# Side-chain swaps in a nanobody against a Rhodobacterales universal stress protein

The starting design was a nanobody modelled against a universal stress protein from Rhodobacterales. All structures and binding effects came from evaluating computer-generated interfaces, with nothing measured.

Target sequence: MTKTVLVAVDLAHREDQAALLKRAEQMADLDGATLAVVTVLPDFKMSMVSTFFSDQHTHDMAEETRKALHAFVLETLGHDDDVKHIVRMGNVYEEVLQTAKELGADLIVVGAHRPDLADYLMGPNAARVARHAKCSVLIAR

Starting nanobody, numbered sequentially rather than by an antibody scheme: DVQLVESGGGLVQPGGSLRLSCAASESIFRGSTLAWYRQGPGEQRELVAVIMKDGSTNYADSVKGRFTISRDNAKNMVYLLMSNLRPEDTAVYYCNRLFLGPWGQGTQVTVSS

The two are predicted to dock like this:
Amino acid sequence: MTKTVLVAVDLAHREDQAALLKRAEQMADLDGATLAVVTVLPDFKMSMVSTFFSDQHTHDMAEETRKALHAFVLETLGHDDDVKHIVRMGNVYEEVLQTAKELGADLIVVGAHRPDLADYLMGPNAARVARHAKCSVLIAR
Amino acid sequence: DVQLVESGGGLVQPGGSLRLSCAASESIFRGSTLAWYRQGPGEQRELVAVIMKDGSTNYADSVKGRFTISRDNAKNMVYLLMSNLRPEDTAVYYCNRLFLGPWGQGTQVTVSS
Repeated sequence: MTKTVLVAVDLAHREDQAALLKRAEQMADLDGATLAVVTVLPDFKMSMVSTFFSDQHTHDMAEETRKALHAFVLETLGHDDDVKHIVRMGNVYEEVLQTAKELGADLIVVGAHRPDLADYLMGPNAARVARHAKCSVLIAR
Repeated sequence: DVQLVESGGGLVQPGGSLRLSCAASESIFRGSTLAWYRQGPGEQRELVAVIMKDGSTNYADSVKGRFTISRDNAKNMVYLLMSNLRPEDTAVYYCNRLFLGPWGQGTQVTVSS
């Protein structure tokens, strides 16, 4: 019996991610499971030259992302307060797997690679999640 | 529904300058970390410059010293002043909130003899 469904969303591609989130909700609803939504921010230090990203800047960016995630969930599902919202920083597939482990997730829902968005790396992460997960994985197209 | 509009791109010779502009809705602009990205032909979109809410800035190594990001909070505008342009700066440039969508159409910068 599924108790927790974890869906990984990329807020940079909201239209594609809305369908993904709705699919994850459908899966959670089948067993009355808790829905958790995770989004992963890239490691800022790997993206820029500098140590100027202070702890406060990192916290501010995480808060910006958390607000955006809440807004996305509310806009997409019409409700928000019964959904777990998780923001992580680091490697996408590793953080998704770690979050699933911490939550005891029974199902991970991730999006498939999109040919029209070949420049974004979400597709390769879906394959890696499926390879390494200890629970069922739904790759939504 | 795109709430960001990039402009100011064009064709320029090596060593030239351009100023890109980004008009954002107040809901996107207020309280956000803003950034310029670029995407060259067949390449991944890459982060070029960041400006934090407090005005702190940072730049990719490839543009440091040549590009300047700025923001005008009164006009909800973000700018990228590009100087000493090189052919490798040729790309479509996008502005956005850091790591958040949605994306605008971008503005094409072409540096060519």

In CDR1, T33 hydrogen-bonded to the target's helical E64. CDR2 lay against target H57 and M61 and the loop carrying M48, F52 and F53, which the framework also touched. CDR3 rested on target L41, P42, F44, M61 and A68, and reached the loop around L11.

## M52W/G101S

Predicted binding was stronger with M52W/G101S. In CDR2, tryptophan kept methionine's contacts with target F53, H57 and M61, offering them a broader, stiffer surface. In CDR3, serine preserved the backbone pairing with target L11, added a hydrogen bond to that backbone and packed on target R14. Either swap could have been responsible, and both were carried forward in the current lead.

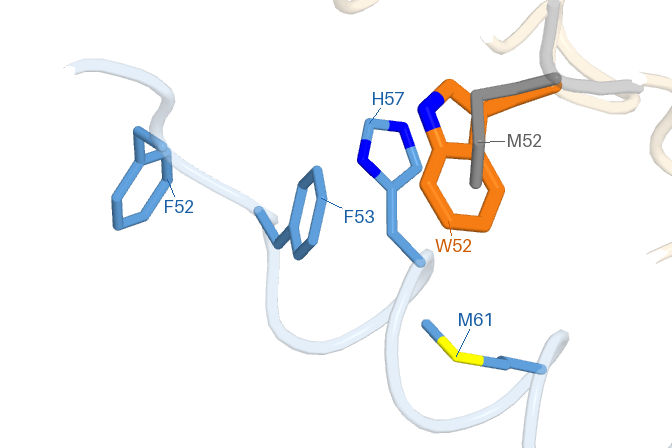
M52W beside target F52, F53, H57 and M61, with the old side chain gray, the new one orange and target residues blue. In every panel, a dashed line is a polar contact in that particular model; the text counts only contacts that most of the models share.

## S56N/L100F

S56N/L100F was predicted to bind far more weakly. In the current lead, CDR2's S56 hydrogen-bonded to target H57, while CDR3's L100 packed on target L11 and A68. The variant could not be placed reliably, so crowding by the phenyl ring was only a possibility.

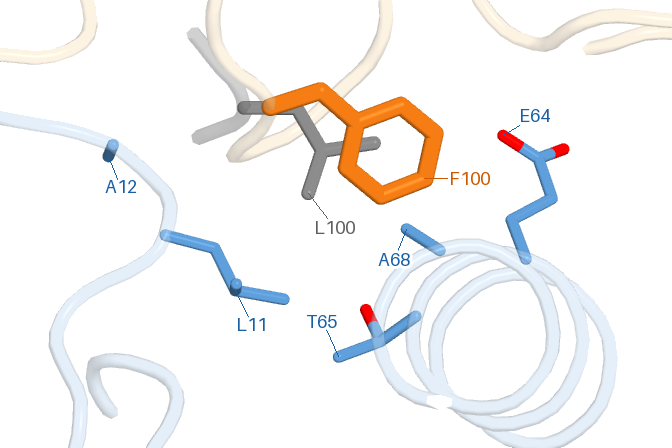
L100F with target L11, A12, E64, T65 and A68.

## L98M/L100S

The CDR3 pair L98M/L100S was expected to hurt. Methionine retained the contact with target M61 and also reached F44. Serine, however, gave up leucine's packing and merely grazed target L11, A12 and R14. The loss of nonpolar bulk at binder position 100 seemed the likelier cause.

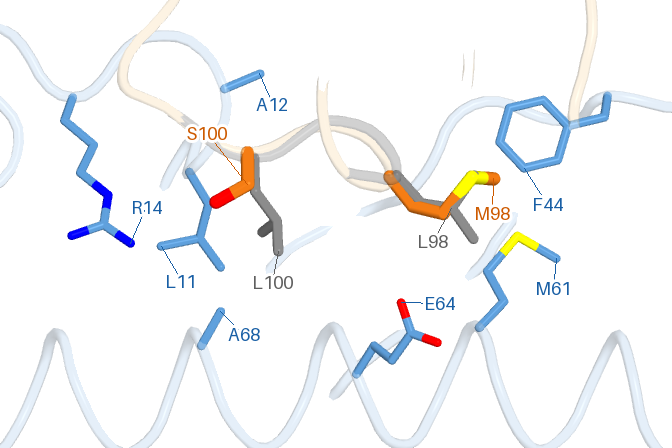
L100S and L98M with target L11, A12, R14, F44, M61 and A68.

## W52L/K53R

W52L/K53R, in CDR2, was expected to reduce affinity sharply, and no dependable binding arrangement emerged. K53 had packed on target D60 and formed a salt bridge with E64. Since arginine kept the charge, suspicion fell more on the lost tryptophan surface against target F53, H57 and M61, although neither swap was tested alone.

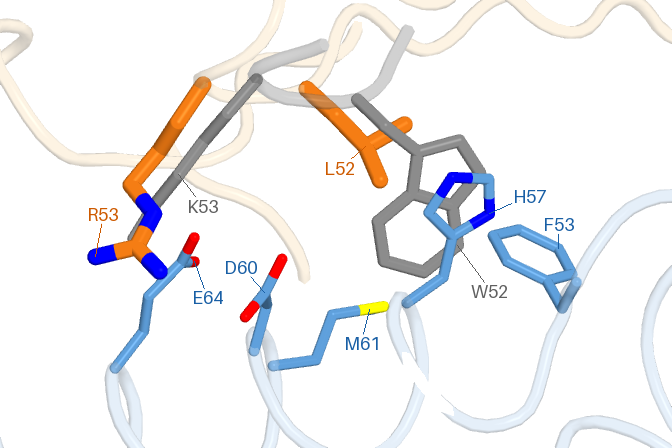
W52L and K53R with target F53, H57, D60, M61 and E64.

## T33I/W52S/L98F

Predicted binding was much weaker with T33I/W52S/L98F. Isoleucine lacked the hydroxyl that T33 offered target E64, serine removed the large ring from CDR2, and phenylalanine added bulk where L98 had met target M61. With no trustworthy model of the complex, these effects could not be separated.

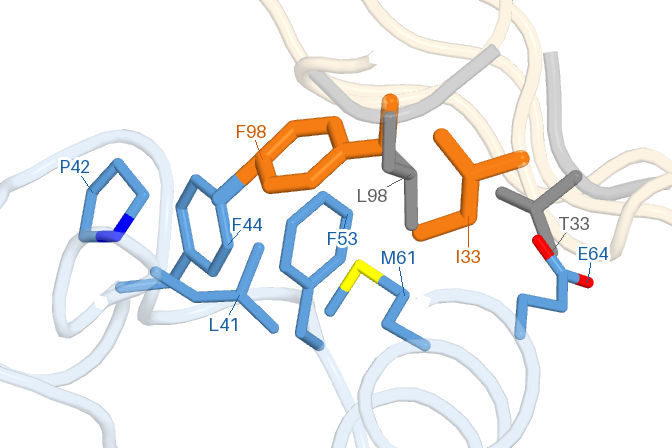
L98F and T33I with target L41, P42, F44, M61 and E64.

## W52F/S56T/L98V

W52F/S56T/L98V was predicted to impair binding. Phenylalanine still touched target F53, H57 and M61, and valine still touched M61, but both were smaller than the residues they replaced and perhaps filled the space less well. Threonine packed on target H57 in place of serine's hydrogen bond. Framework D61 also lost its hydrogen bond to the target's V49 backbone.

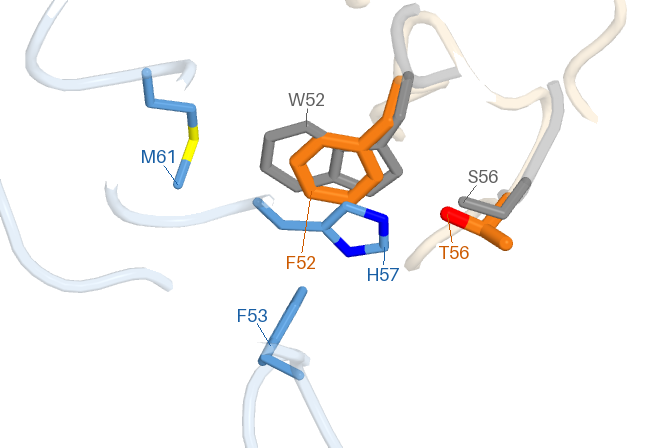
W52F and S56T with target F53, H57 and M61.

## L100I/S101D

L100I/S101D was predicted to bind more weakly. Isoleucine kept target A68 but lost L11. Aspartate maintained the backbone pairing with target L11, while the side-chain hydrogen bond moved from the backbone of L11 to that of R14. No salt bridge with that arginine appeared to reward the new charge, and binder D61 again lost its bond to target V49.

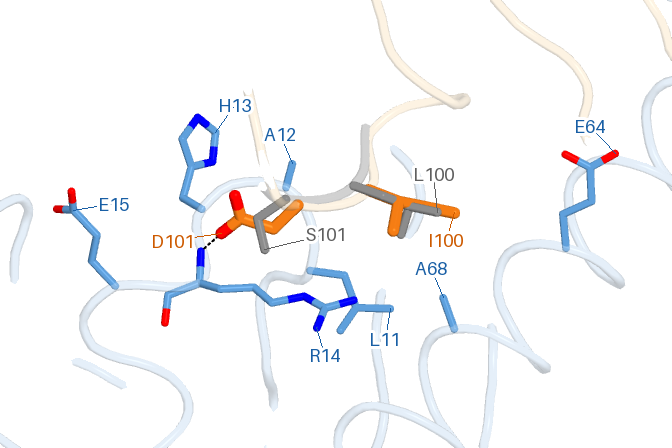
S101D and L100I with target L11, A12, R14 and A68.

## S32I/L100G

A large drop in affinity was predicted for S32I/L100G, whose position on the target was uncertain. CDR1's S32 had only brushed target E64, whereas L100 had packed on target L11 and A68. Glycine removed that side chain and may also have loosened CDR3, making it the more plausible cause.

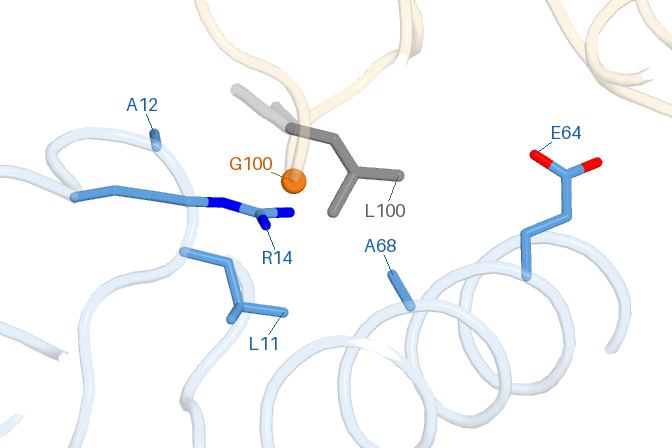
L100G with target L11, A12, R14, E64 and A68.

## G31Y/F99G/S101G

G31Y/F99G/S101G was expected to hurt binding. The CDR1 tyrosine only skimmed target E64 and K67. In CDR3, the glycines forfeited F99's packing on target P42 and F44 and S101's hydrogen bonds to target L11. The nanobody shifted, gaining a salt bridge from R97 to target E64 but losing a hydrogen bond from T33 to the same residue. The new contacts apparently did not compensate.

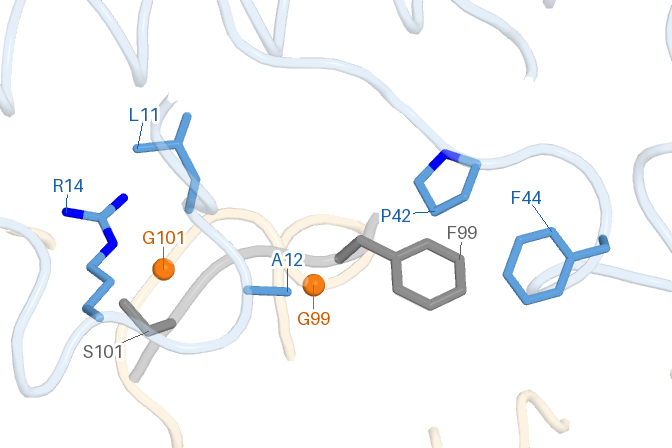
F99G and S101G with target L11, A12, R14, P42 and F44.

## N58R/L100I

Predicted binding was essentially unchanged by N58R/L100I, and the current lead stayed. In CDR2, arginine kept asparagine's hydrogen bond to the target's F52 backbone but packed on M48 instead of T51 and F53. Binder D54 gained a hydrogen bond to target H57. Isoleucine again lost target L11, so either this mattered little or the arginine offset it.

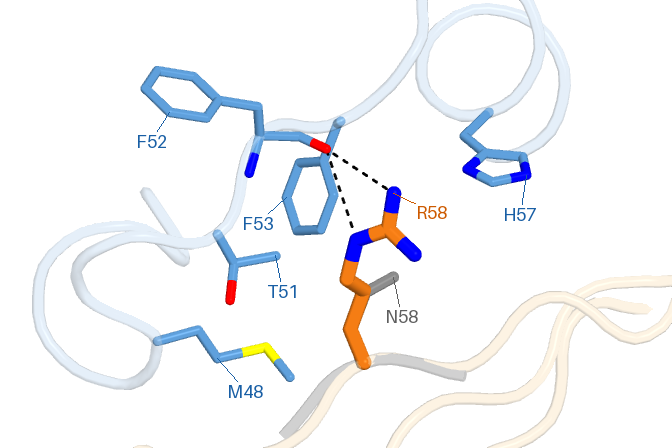
N58R with target M48, T51, F52, F53 and H57.

## W52N/N58D/F99L

W52N/N58D/F99L was predicted to impair binding severely and yielded no credible placement. The swaps removed the aromatic rings that had met target F53, H57 and M61 from CDR2 and target P42 and F44 from CDR3. They also put a negative charge beside a largely nonpolar target loop. Any of these could have contributed.

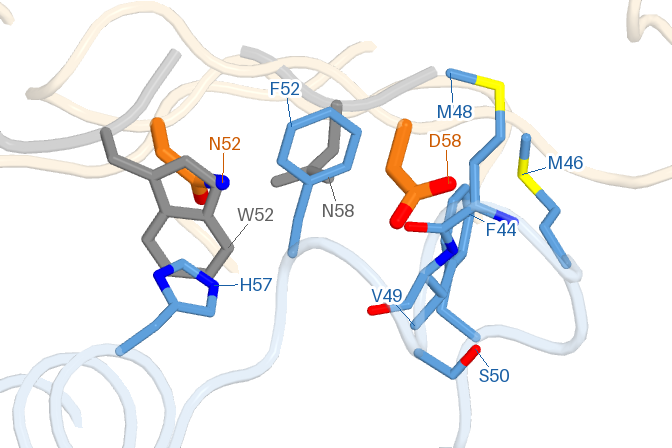
N58D and W52N with target F44, M48, V49, F52 and H57.

## N58A

N58A alone was expected to enhance affinity, and it joined the current lead. Alanine surrendered the hydrogen bond to the target's F52 backbone and the packing on F53, making only glancing contact with M48 and T51. Elsewhere, binder D54 gained a hydrogen bond to target H57 and binder L98 reached target F44. Asparagine's bond was evidently dispensable, and the smaller side chain may have let neighbouring residues settle closer.

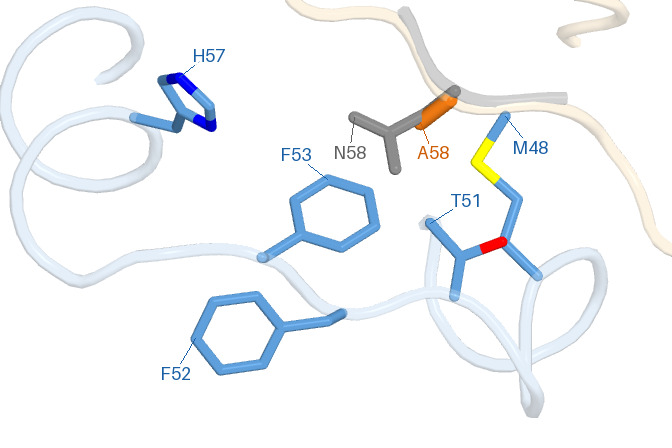
N58A with target M48, T51, F52, F53 and H57.

## L100K/S101W

With L100K/S101W, predicted binding was far weaker. Lysine brought a charge to where leucine had met nonpolar target L11 and A68, and tryptophan replaced the small hydroxyl that had bonded to the L11 backbone. Buried charge and crowding were both plausible, but the modelled complex was too uncertain to show either.

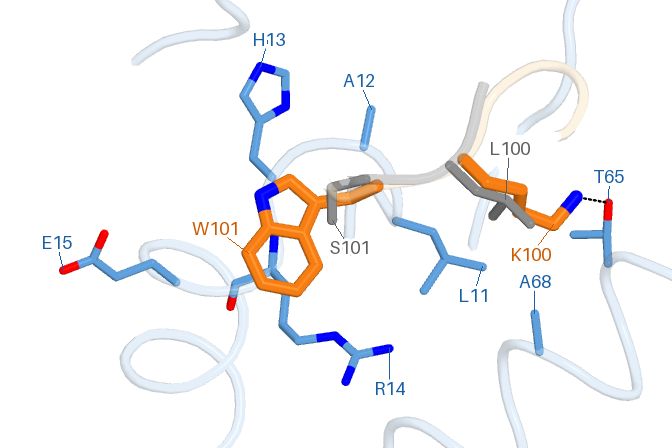
S101W and L100K with target L11, A12, H13, R14 and A68.

## S32W/S56V/L98I

S32W/S56V/L98I was predicted to bind more tightly and became the current lead. Both serines had made only marginal contact. Tryptophan now packed on target E64 and K67, whose long side chains can support a ring, and valine packed on target F52 and H57. Isoleucine added target L41 to leucine's contacts with F44 and M61.

The backbones of binder T57 and Y59 gained hydrogen bonds to target S50 and V49, respectively, while binder D61 lost its bonds to that loop. Fuller packing probably helped, but no single swap could be credited.

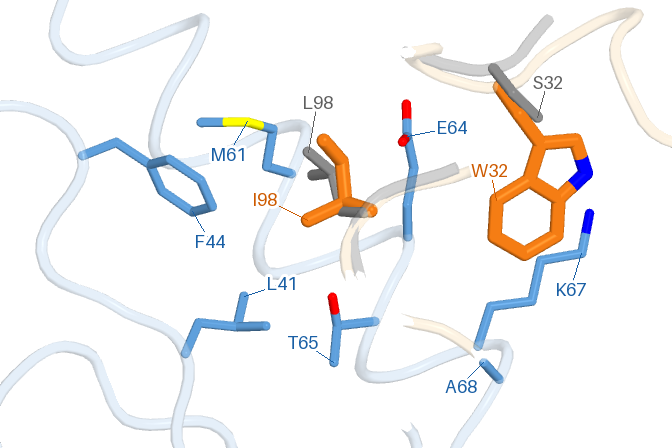
L98I and S32W with target L41, F44, M61, E64 and K67.

## I98G/F99W

I98G/F99W was expected to reduce affinity greatly. Glycine made no consistent contact where isoleucine had covered target L41, F44 and M61. Tryptophan packed on target A12, L41 and P42 but lost F44 and the backbone pairing with A12. Binder W32 also slipped off target K67. Uncovering this hydrophobic patch probably explained much of the decline.

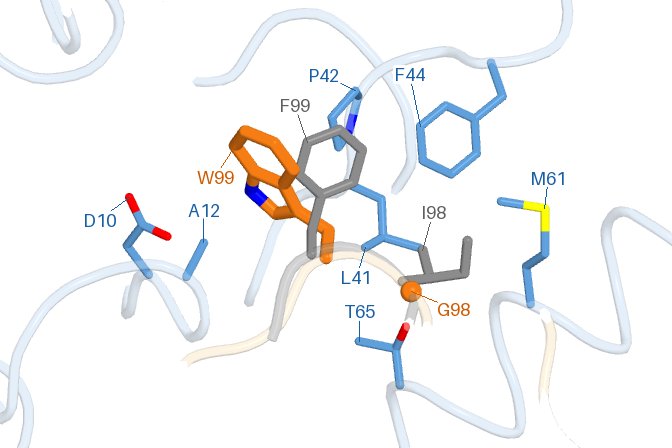
F99W and I98G with target A12, L41, P42, F44 and M61.

## What the predictions favor

The best design combined S32W, M52W, S56V, N58A, L98I and G101S. Its interface was modelled with confidence, and its predicted binding was far stronger than the starting design's.

Final nanobody: DVQLVESGGGLVQPGGSLRLSCAASESIFRGWTLAWYRQGPGEQRELVAVIWKDGVTAYADSVKGRFTISRDNAKNMVYLLMSNLRPEDTAVYYCNRIFLSPWGQGTQVTVSS

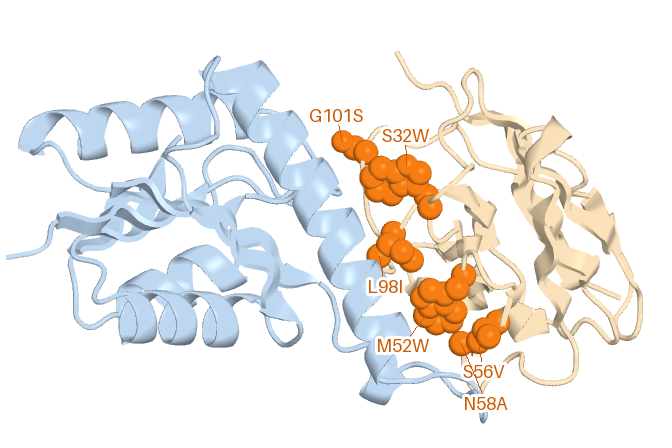
The whole final complex, with the target pale blue, the binder pale orange and side chains that differ from the start as orange spheres.

The predictions favored broad nonpolar coverage, secured by hydrogen bonds. In CDR3, that meant I98 and F99 over target L41, P42, F44 and M61, and a medium aliphatic residue such as L100 against target L11 and A68. Small, polar S101 suited the target's L11 backbone.

In CDR2, the favored residues were a large aromatic, W52, against target F53, H57 and M61, a compact V56 beside target F52, and a small A58 by target M48. In CDR1, T33 supplied hydrogen bonds to target E64, and W32 covered E64 and K67.

Changes to avoid, on these predictions, were shrinking binder W52, putting glycine at binder positions 98 to 100, placing a polar, charged or aromatic residue at 100, and adding bulk or charge at 101. Only N58A was tested alone, so the other preferences remained inferences from combined swaps.